Student: The target is bacterial 2-amino-4-hydroxy-6-hydroxymethyldihydropteridine pyrophosphokinase: MSAFSAISAVKISLSYIGIGSNLGEPVHNCDLAIRAMTADPHNRVVEVSPFYRTEPVGKKDQGWFVNAVAALETSRSPRELLKFIQTVEHEMGRERQEKWGPRIIDLDILFYNDQVVRGEDLVVPHPRLHERRFVLTPLNDIAPHLRHPLLHKSISELLAELPEGEKVMLLREADQKLCGAFSSM

The starting design is a 64-residue minibinder: MREELERAIEGLFDILTSLVELAHELIKEVGDEKVREEIYRIYTMIRSYIIRIIVFLRQRREEV

Predicted starting complex, target first:
């Protein structure tokens, strides 16, 4: 490897993005968000978890939550990536384009390599991910051995430690078409 | 039966896939940083309108 290759190399980072929706057609909303993240020349979606749903707790008139996780290679810094996913959220907007309506999609940076970021509007790893079965379940499907840089446990260990509670049910297997052209399948 | 609408939506997804591949190739071929930034801005606008059309059509699907 020549020194020129090392100097000119674009830094590619691996990030895990949490994806959630409970409005309209949540499965289709999550599909669209993943495709929107793929539809950017600075990113490559390299793996998408199965989609899961959580039954409503409390009020029965709420729609089903759908959650997934995507593994994203990116040339963006953590803050640039945050700005990008916020752009996707804004592009998808609110139900029926209403000013007061809830968001169609929620996107979160769960991990960014093994970095720890502590900012006013960005905290990585996501501060609650280790408490959330709806995050850890899909994340475990694609990164069971990923170690949390602060808790020093793998995703599979964190998931095993969760108390009983949230019902998280497989809704749809991973769709490798959402990864673009670079799926291992 | 919304079969035609679903095909149109899937067609829009296929366009998104092709668009990112085209944008990626154009940006690689252009050495001027300002031109690359402008290509990216235009690409982002096109992508955003396609996403908004998909969202709009899916919301209307339930009303029809």
């Amino acid at each position: 490897m020549s020194a020129f290759s090392a100097i000119s190399a674009v830094k590619i980072s691996l990030s895990y993005i949490g994806i959630g929706s409970n409005l309209g057609e949540p499965v289709h909303n999550c599909d669209l968000a993943i495709r929107a993240m793929t539809a950017d020349p600075h990113n490559r979606v390299v793996e998408v978890s199965p989609f899961y749903r959580t039954e409503p707790v409390g009020k029965k008139d709420q729609g089903w939550f759908v959650n997934a996780v995507a593994a994203l290679e990116t040339s963006r810094s953590p803050r640039e990536l945050l700005k990008f996913i916020q752009t996707v959220e804004h592009e998808m907007g609110r139900e029926r384009q209403e000013k007061w309506g809830p968001r169609i999609i929620d996107l979160d940076i769960l991990f960014y390599n093994d970095q720890v970021v502590r900012g006013e509007d960005l905290v990585v790893p996501h501060p609650r991910l280790h408490e959330r079965r709806f995050v850890l379940t899909p994340l475990n499907d694609i990164a069971p051995h990923l170690r949390h840089p602060l808790l020093h446990k793998s995703i599979s260990e964190l998931l095993a430690e969760l108390p009983e509670g949230e019902k998280v049910m497989l809704l749809r297997e991973a769709d490798q078409k959402l990864c673009g052209a670079f799926s291992s399948m | 039966m919304r079969e035609e609408l679903e095909r149109a939506i899937e067609g829009l997804f296929d366009i998104l896939t092709s668009l990112v591949e085209l944008a990626h190739e154009l940006i690689k071929e252009v050495g001027d940083e300002k031109v690359r930034e402008e290509i990216y801005r235009i690409y982002t606008m096109i992508r955003s309108y396609i996403i908004r059309i998909i969202v709009f059509l899916r919301q209307r699907r339930e009303e029809v």

Where do they meet?

Tutor: Two binder helices cover the target's helical residues Leu32, Arg35, Glu91 and Met92, and its loop from Ala39 to His42. All structures and binding outcomes here are computed, not measured.

Student: In binder helix 2, Arg58 touches target His28 and hydrogen-bonds to its backbone, while Arg61 pairs with target Glu25. What does Arg58Tyr + Arg61Lys do?

Tutor: It ranks higher and becomes the reference, the running best on which variants are built. Tyr58 lies against target His28 and Leu32, while Lys61 loses the salt bridge. Aromatic packing may help, though neither substitution is isolated.

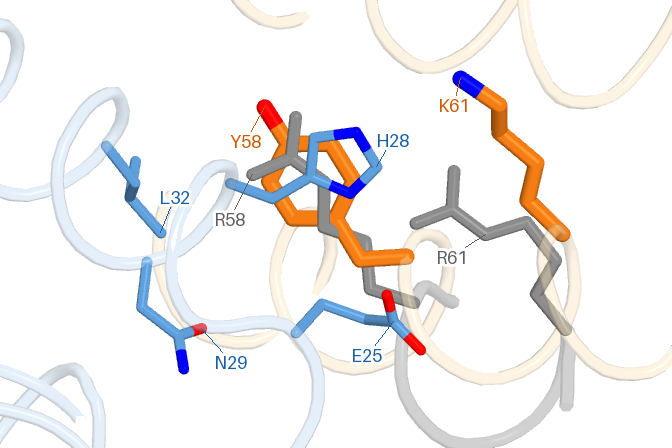
Arg58Tyr + Arg61Lys, with old side chains gray, new ones orange, and target Glu25, His28 and Leu32 blue. These views use one predicted model apiece and draw its polar contacts as dashes; the text follows the consensus of the predictions, so the two can differ.

Student: Binder Arg47 touches target Ala39 and forms a salt bridge with Glu91. How about Arg47Lys?

Tutor: It is predicted to bind more weakly. Lysine hydrogen-bonds to the target's Ala39 backbone but loses Glu91, perhaps for lack of arginine's reach.

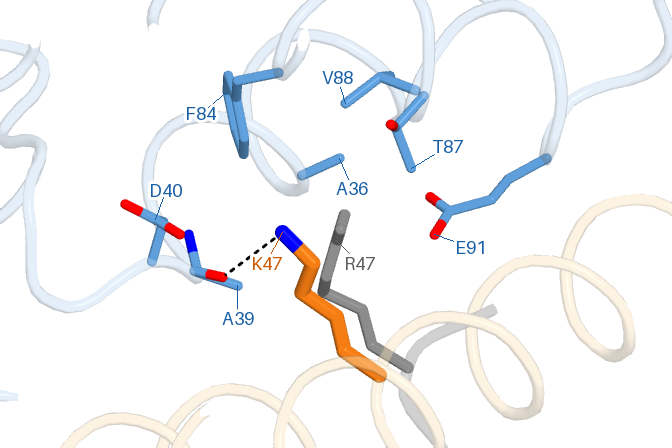
Arg47Lys near target Ala39, Asp40 and Glu91.

Student: And Leu16Met + Val20Asn + Tyr40Asp? On the target, the leucine contacts Ala39, the valine Ala39 through Pro41 plus Phe182, and the tyrosine Pro41 and His42.

Tutor: It ranks about level, so the reference stays. Met16 keeps target Ala39, and Asn20 hydrogen-bonds to the target backbone at Thr38 and Asp40. The new aspartate bonds to target His42 but sits near the target's own Asp40, so repulsion may cancel a gain.

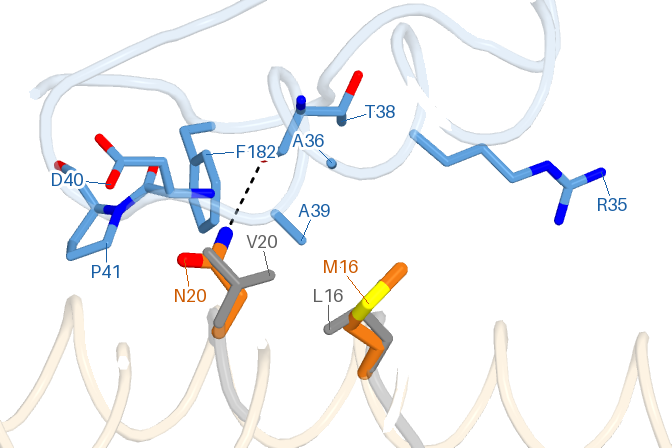
Val20Asn + Leu16Met beside target Thr38, Ala39 and Asp40.

Student: What about Ala23Arg + His24Tyr + Ile54Met? Ala23 has no steady partner, His24 touches target Phe182, and Ile54 meets target Leu32.

Tutor: This variant underperforms in silico. Arg23, Tyr24 and Met54 contact target Pro41, Ala3 and Leu32 respectively, but binder Ile27, Tyr40 and Tyr43 each lose a loop contact. The bulkier residues may disturb that fit.

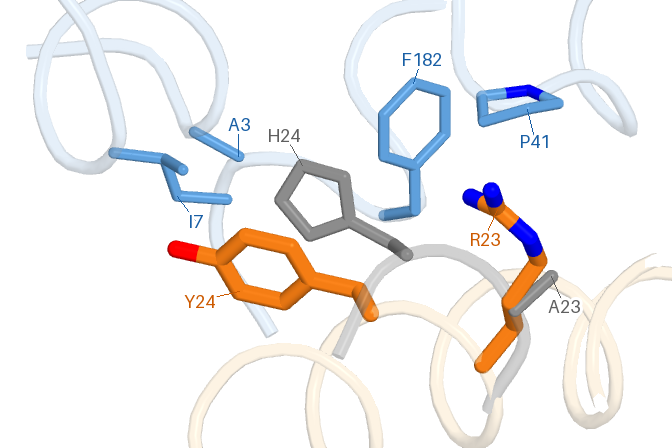
His24Tyr + Ala23Arg with target Ala3, Pro41 and Phe182.

Student: Binder Lys28, in helix 1, makes no lasting target contact. Does Lys28Arg matter?

Tutor: Predicted binding is essentially unchanged, and the reference stands. Arginine keeps the charge and finds no partner either.

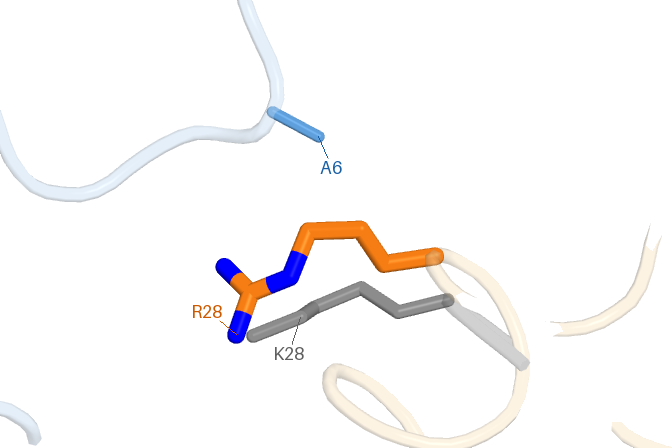
Lys28Arg with target Ala6.

Student: Suppose it comes as Leu16Met + Ile27Met + Lys28Arg, where Leu16 touches target Ala39 and Ile27 target Pro41?

Tutor: That is expected to be a stronger binder, and all three carry forward. Met16 now also reaches target Arg35, Met27 keeps target Pro41, and binder Arg47 gains a salt bridge to target Asp40. Since Lys28Arg alone is neutral, one or both flexible methionines probably improve the fit.

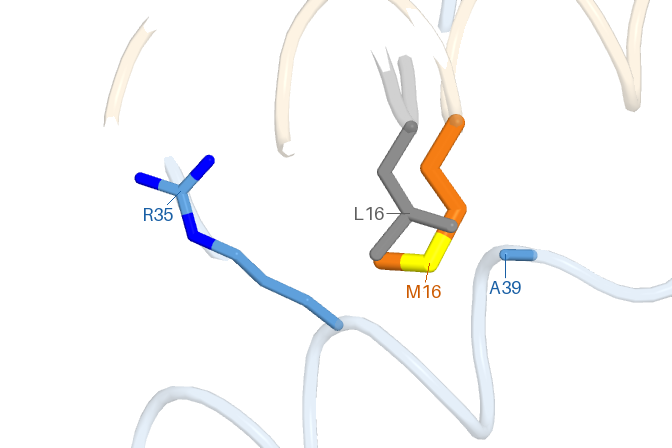
Leu16Met beside target Arg35 and Ala39.

Student: Binder Ile51, Ile54 and Tyr58 surround target Leu32, with Ile51 also on target Glu91 and Met92, and Tyr58 on His28. What happens with Ile51Asp + Ile54Thr + Tyr58Asn?

Tutor: By the model, it is far less likely to bind. No reliable bound arrangement emerges, so the new contacts are unknown. Polar groups probably cover this greasy patch poorly, since burying them costs their bonds to water.

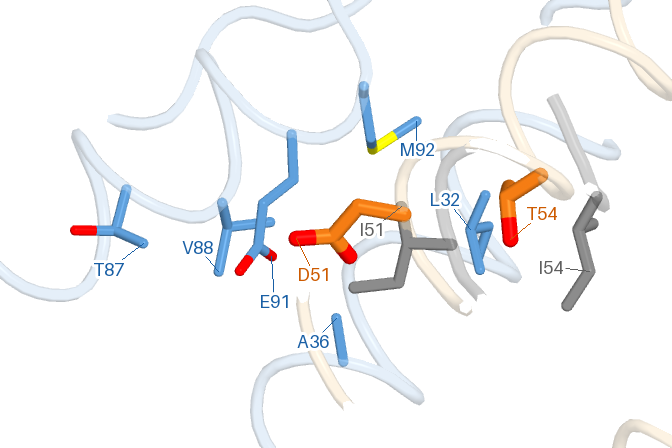
Ile51Asp + Ile54Thr overlaid on the reference pose, near target Leu32, Glu91 and Met92.

Student: What of Val20Asn alone? The valine still rests on target Ala39, Asp40, Pro41 and Phe182.

Tutor: It is predicted to bind more tightly and becomes the reference. On the target, Asn20 gives up Pro41 and Phe182 but hydrogen-bonds to the backbone of Thr38 and Asp40. An amide seems to suit that exposed backbone, which also suggests Tyr40Asp offsets it in the earlier combination.

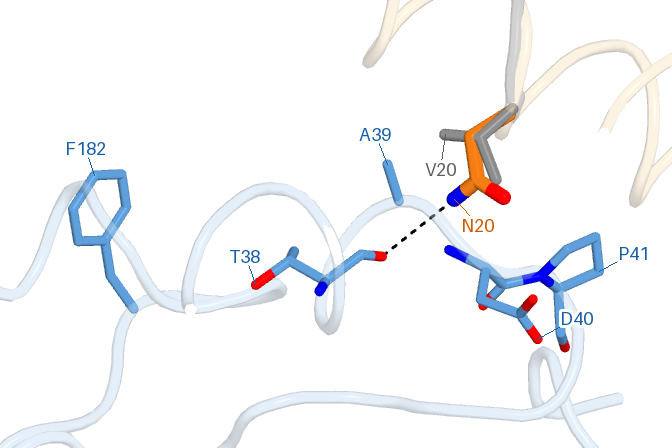
Val20Asn beside target Thr38, Asp40 and Phe182.

Student: With those two bonds in place, how does Asn20Ala compare?

Tutor: It ranks lower. Alanine touches only target Ala39, and its methyl group cannot hydrogen-bond, supporting a role for the amide.

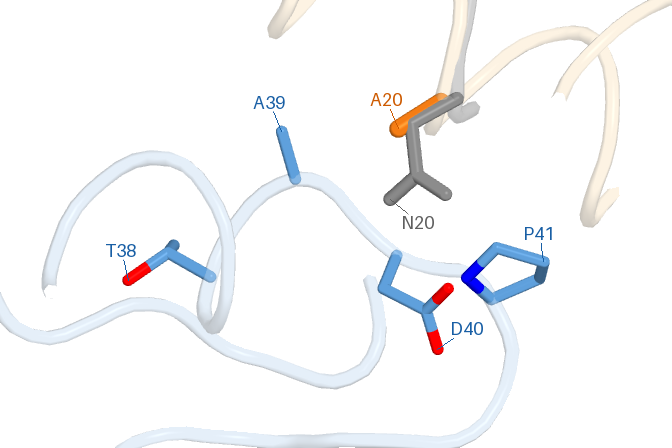
Asn20Ala against target Thr38 through Pro41.

Student: Binder Tyr43 bonds to the target's Ala39 backbone and leans on Pro41, while binder Ser48 touches target Glu91. What about Tyr43Arg + Ser48Leu?

Tutor: It ranks far lower, and the model cannot place it with confidence. Losing the ring or crowding the glutamate could be responsible, but there are no contacts to tell.

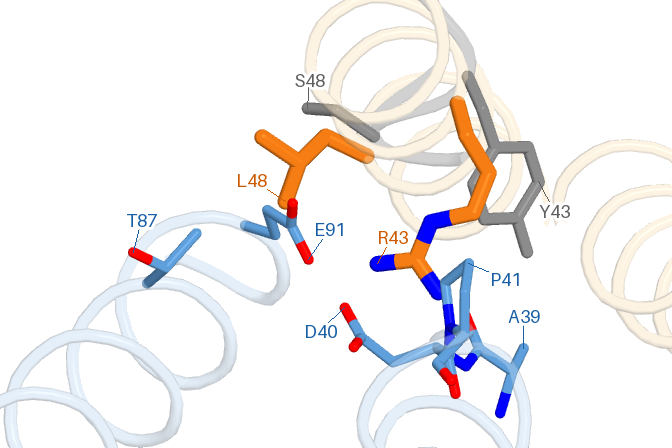
Tyr43Arg + Ser48Leu superimposed on the reference pose, near target Ala39, Pro41 and Glu91.

Student: And Asn20Arg + Arg52Asn + Tyr58Asn? Asn20 has its backbone bonds, Arg52 grazes target His90 and Glu91, and Tyr58 covers target His28 and Leu32.

Tutor: Predicted binding is much weaker. Arg20 keeps the bond to target Thr38 but not Asp40, and Asn52 stays marginal. Asn58 bonds to target His28 but leaves Leu32. Both losses plausibly contribute.

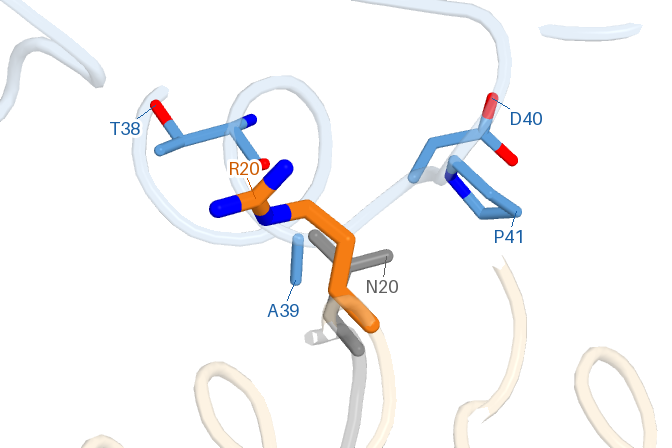
Asn20Arg beside target Thr38 through Pro41.

Student: Binder Glu10 pairs with target Arg35. Binder Tyr40 now bonds to target Asp40 and Arg76 while lying on Pro41 and His42. How does Glu10Met + Tyr40Ala fare?

Tutor: It underperforms badly in silico. Met10 only brushes target Arg35, and Ala40 hardly reaches target His42. The missing salt bridge, the missing tyrosine or both could explain it.

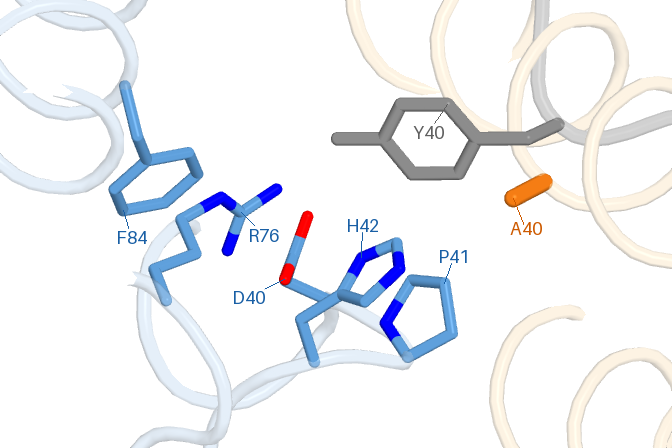
Tyr40Ala near target Asp40, His42 and Arg76.

Student: What does Arg47Lys do now that the arginine bridges target Asp40 and Glu91?

Tutor: It is again expected to be a weaker binder. On the target, lysine keeps Asp40 and bonds to the Ala36 and Ala39 backbone, but loses Glu91. Arginine's broad charged tip seems better at spanning both acids.

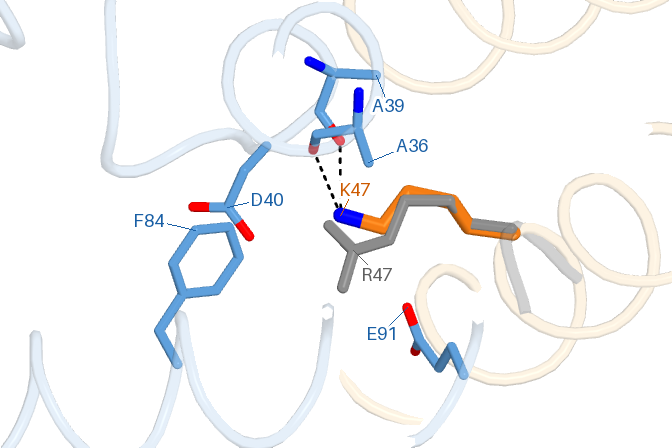
Arg47Lys with target Ala36, Asp40 and Glu91.

Student: And the same substitution where the binder just skims target His90 and Glu91, Arg52Lys?

Tutor: It ranks about the same and is not kept. Lysine scarcely meets target Glu91, so this position probably contributes little.

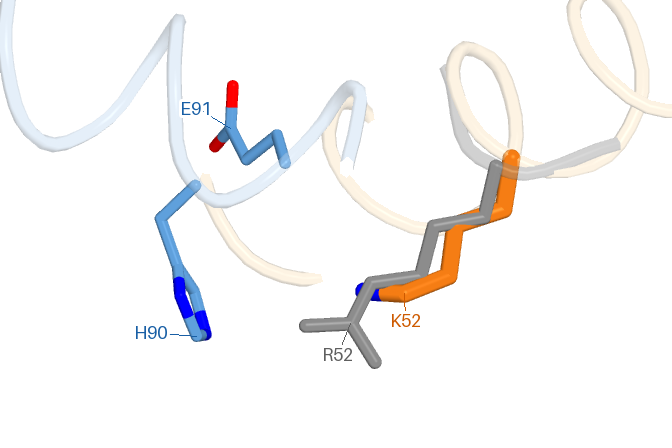
Arg52Lys beside target His90 and Glu91.

Student: What about Thr17Ala + Val55Leu? Thr17 lacks a steady contact, and Val55 touches target Met92 and Ile104.

Tutor: This variant outperforms the reference in silico and replaces it. Leu55 spans target Leu32 and Met92, while Ala17 has no partner. Better filling of the hydrophobic patch is a likely reason, though the substitutions are not separated.

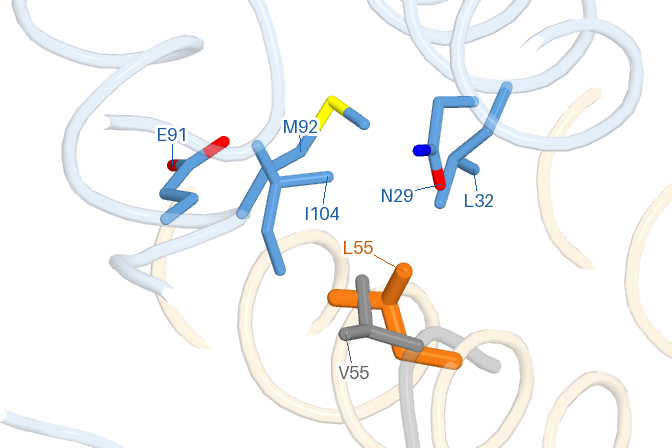
Val55Leu among target Leu32, Met92 and Ile104.

Student: Which design is best overall?

Tutor: That one, which ranks far above the start and has a confidently predicted interface. It carries Leu16Met + Thr17Ala + Val20Asn + Ile27Met + Lys28Arg + Val55Leu + Arg58Tyr + Arg61Lys: MREELERAIEGLFDIMASLNELAHELMREVGDEKVREEIYRIYTMIRSYIIRIILFLYQRKEEV

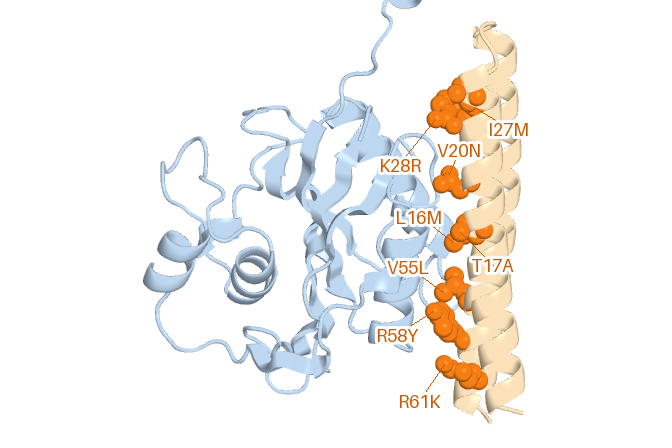
The final complex, with the target pale blue, the binder pale orange and substituted side chains as orange spheres.

Student: So what does this target want?

Tutor: The predictions favor hydrophobic side chains at binder positions 51, 54 and 55 over target Leu32 and Met92, with tyrosine at 58 beside target His28. Along the target loop, they favor the binder's Asn20 for backbone hydrogen bonds, tyrosines at 40 and 43, and methionines at 16 and 27. Binder Arg47 pairs with target Asp40 and Glu91, and binder Glu10 with target Arg35.

Only Asn20 and Arg47 are supported by single substitutions; the rest is inferred from combinations. The predictions disfavor lysine at 47, alanine at 20, and variants that remove those tyrosines or put small polar residues over the hydrophobic patch.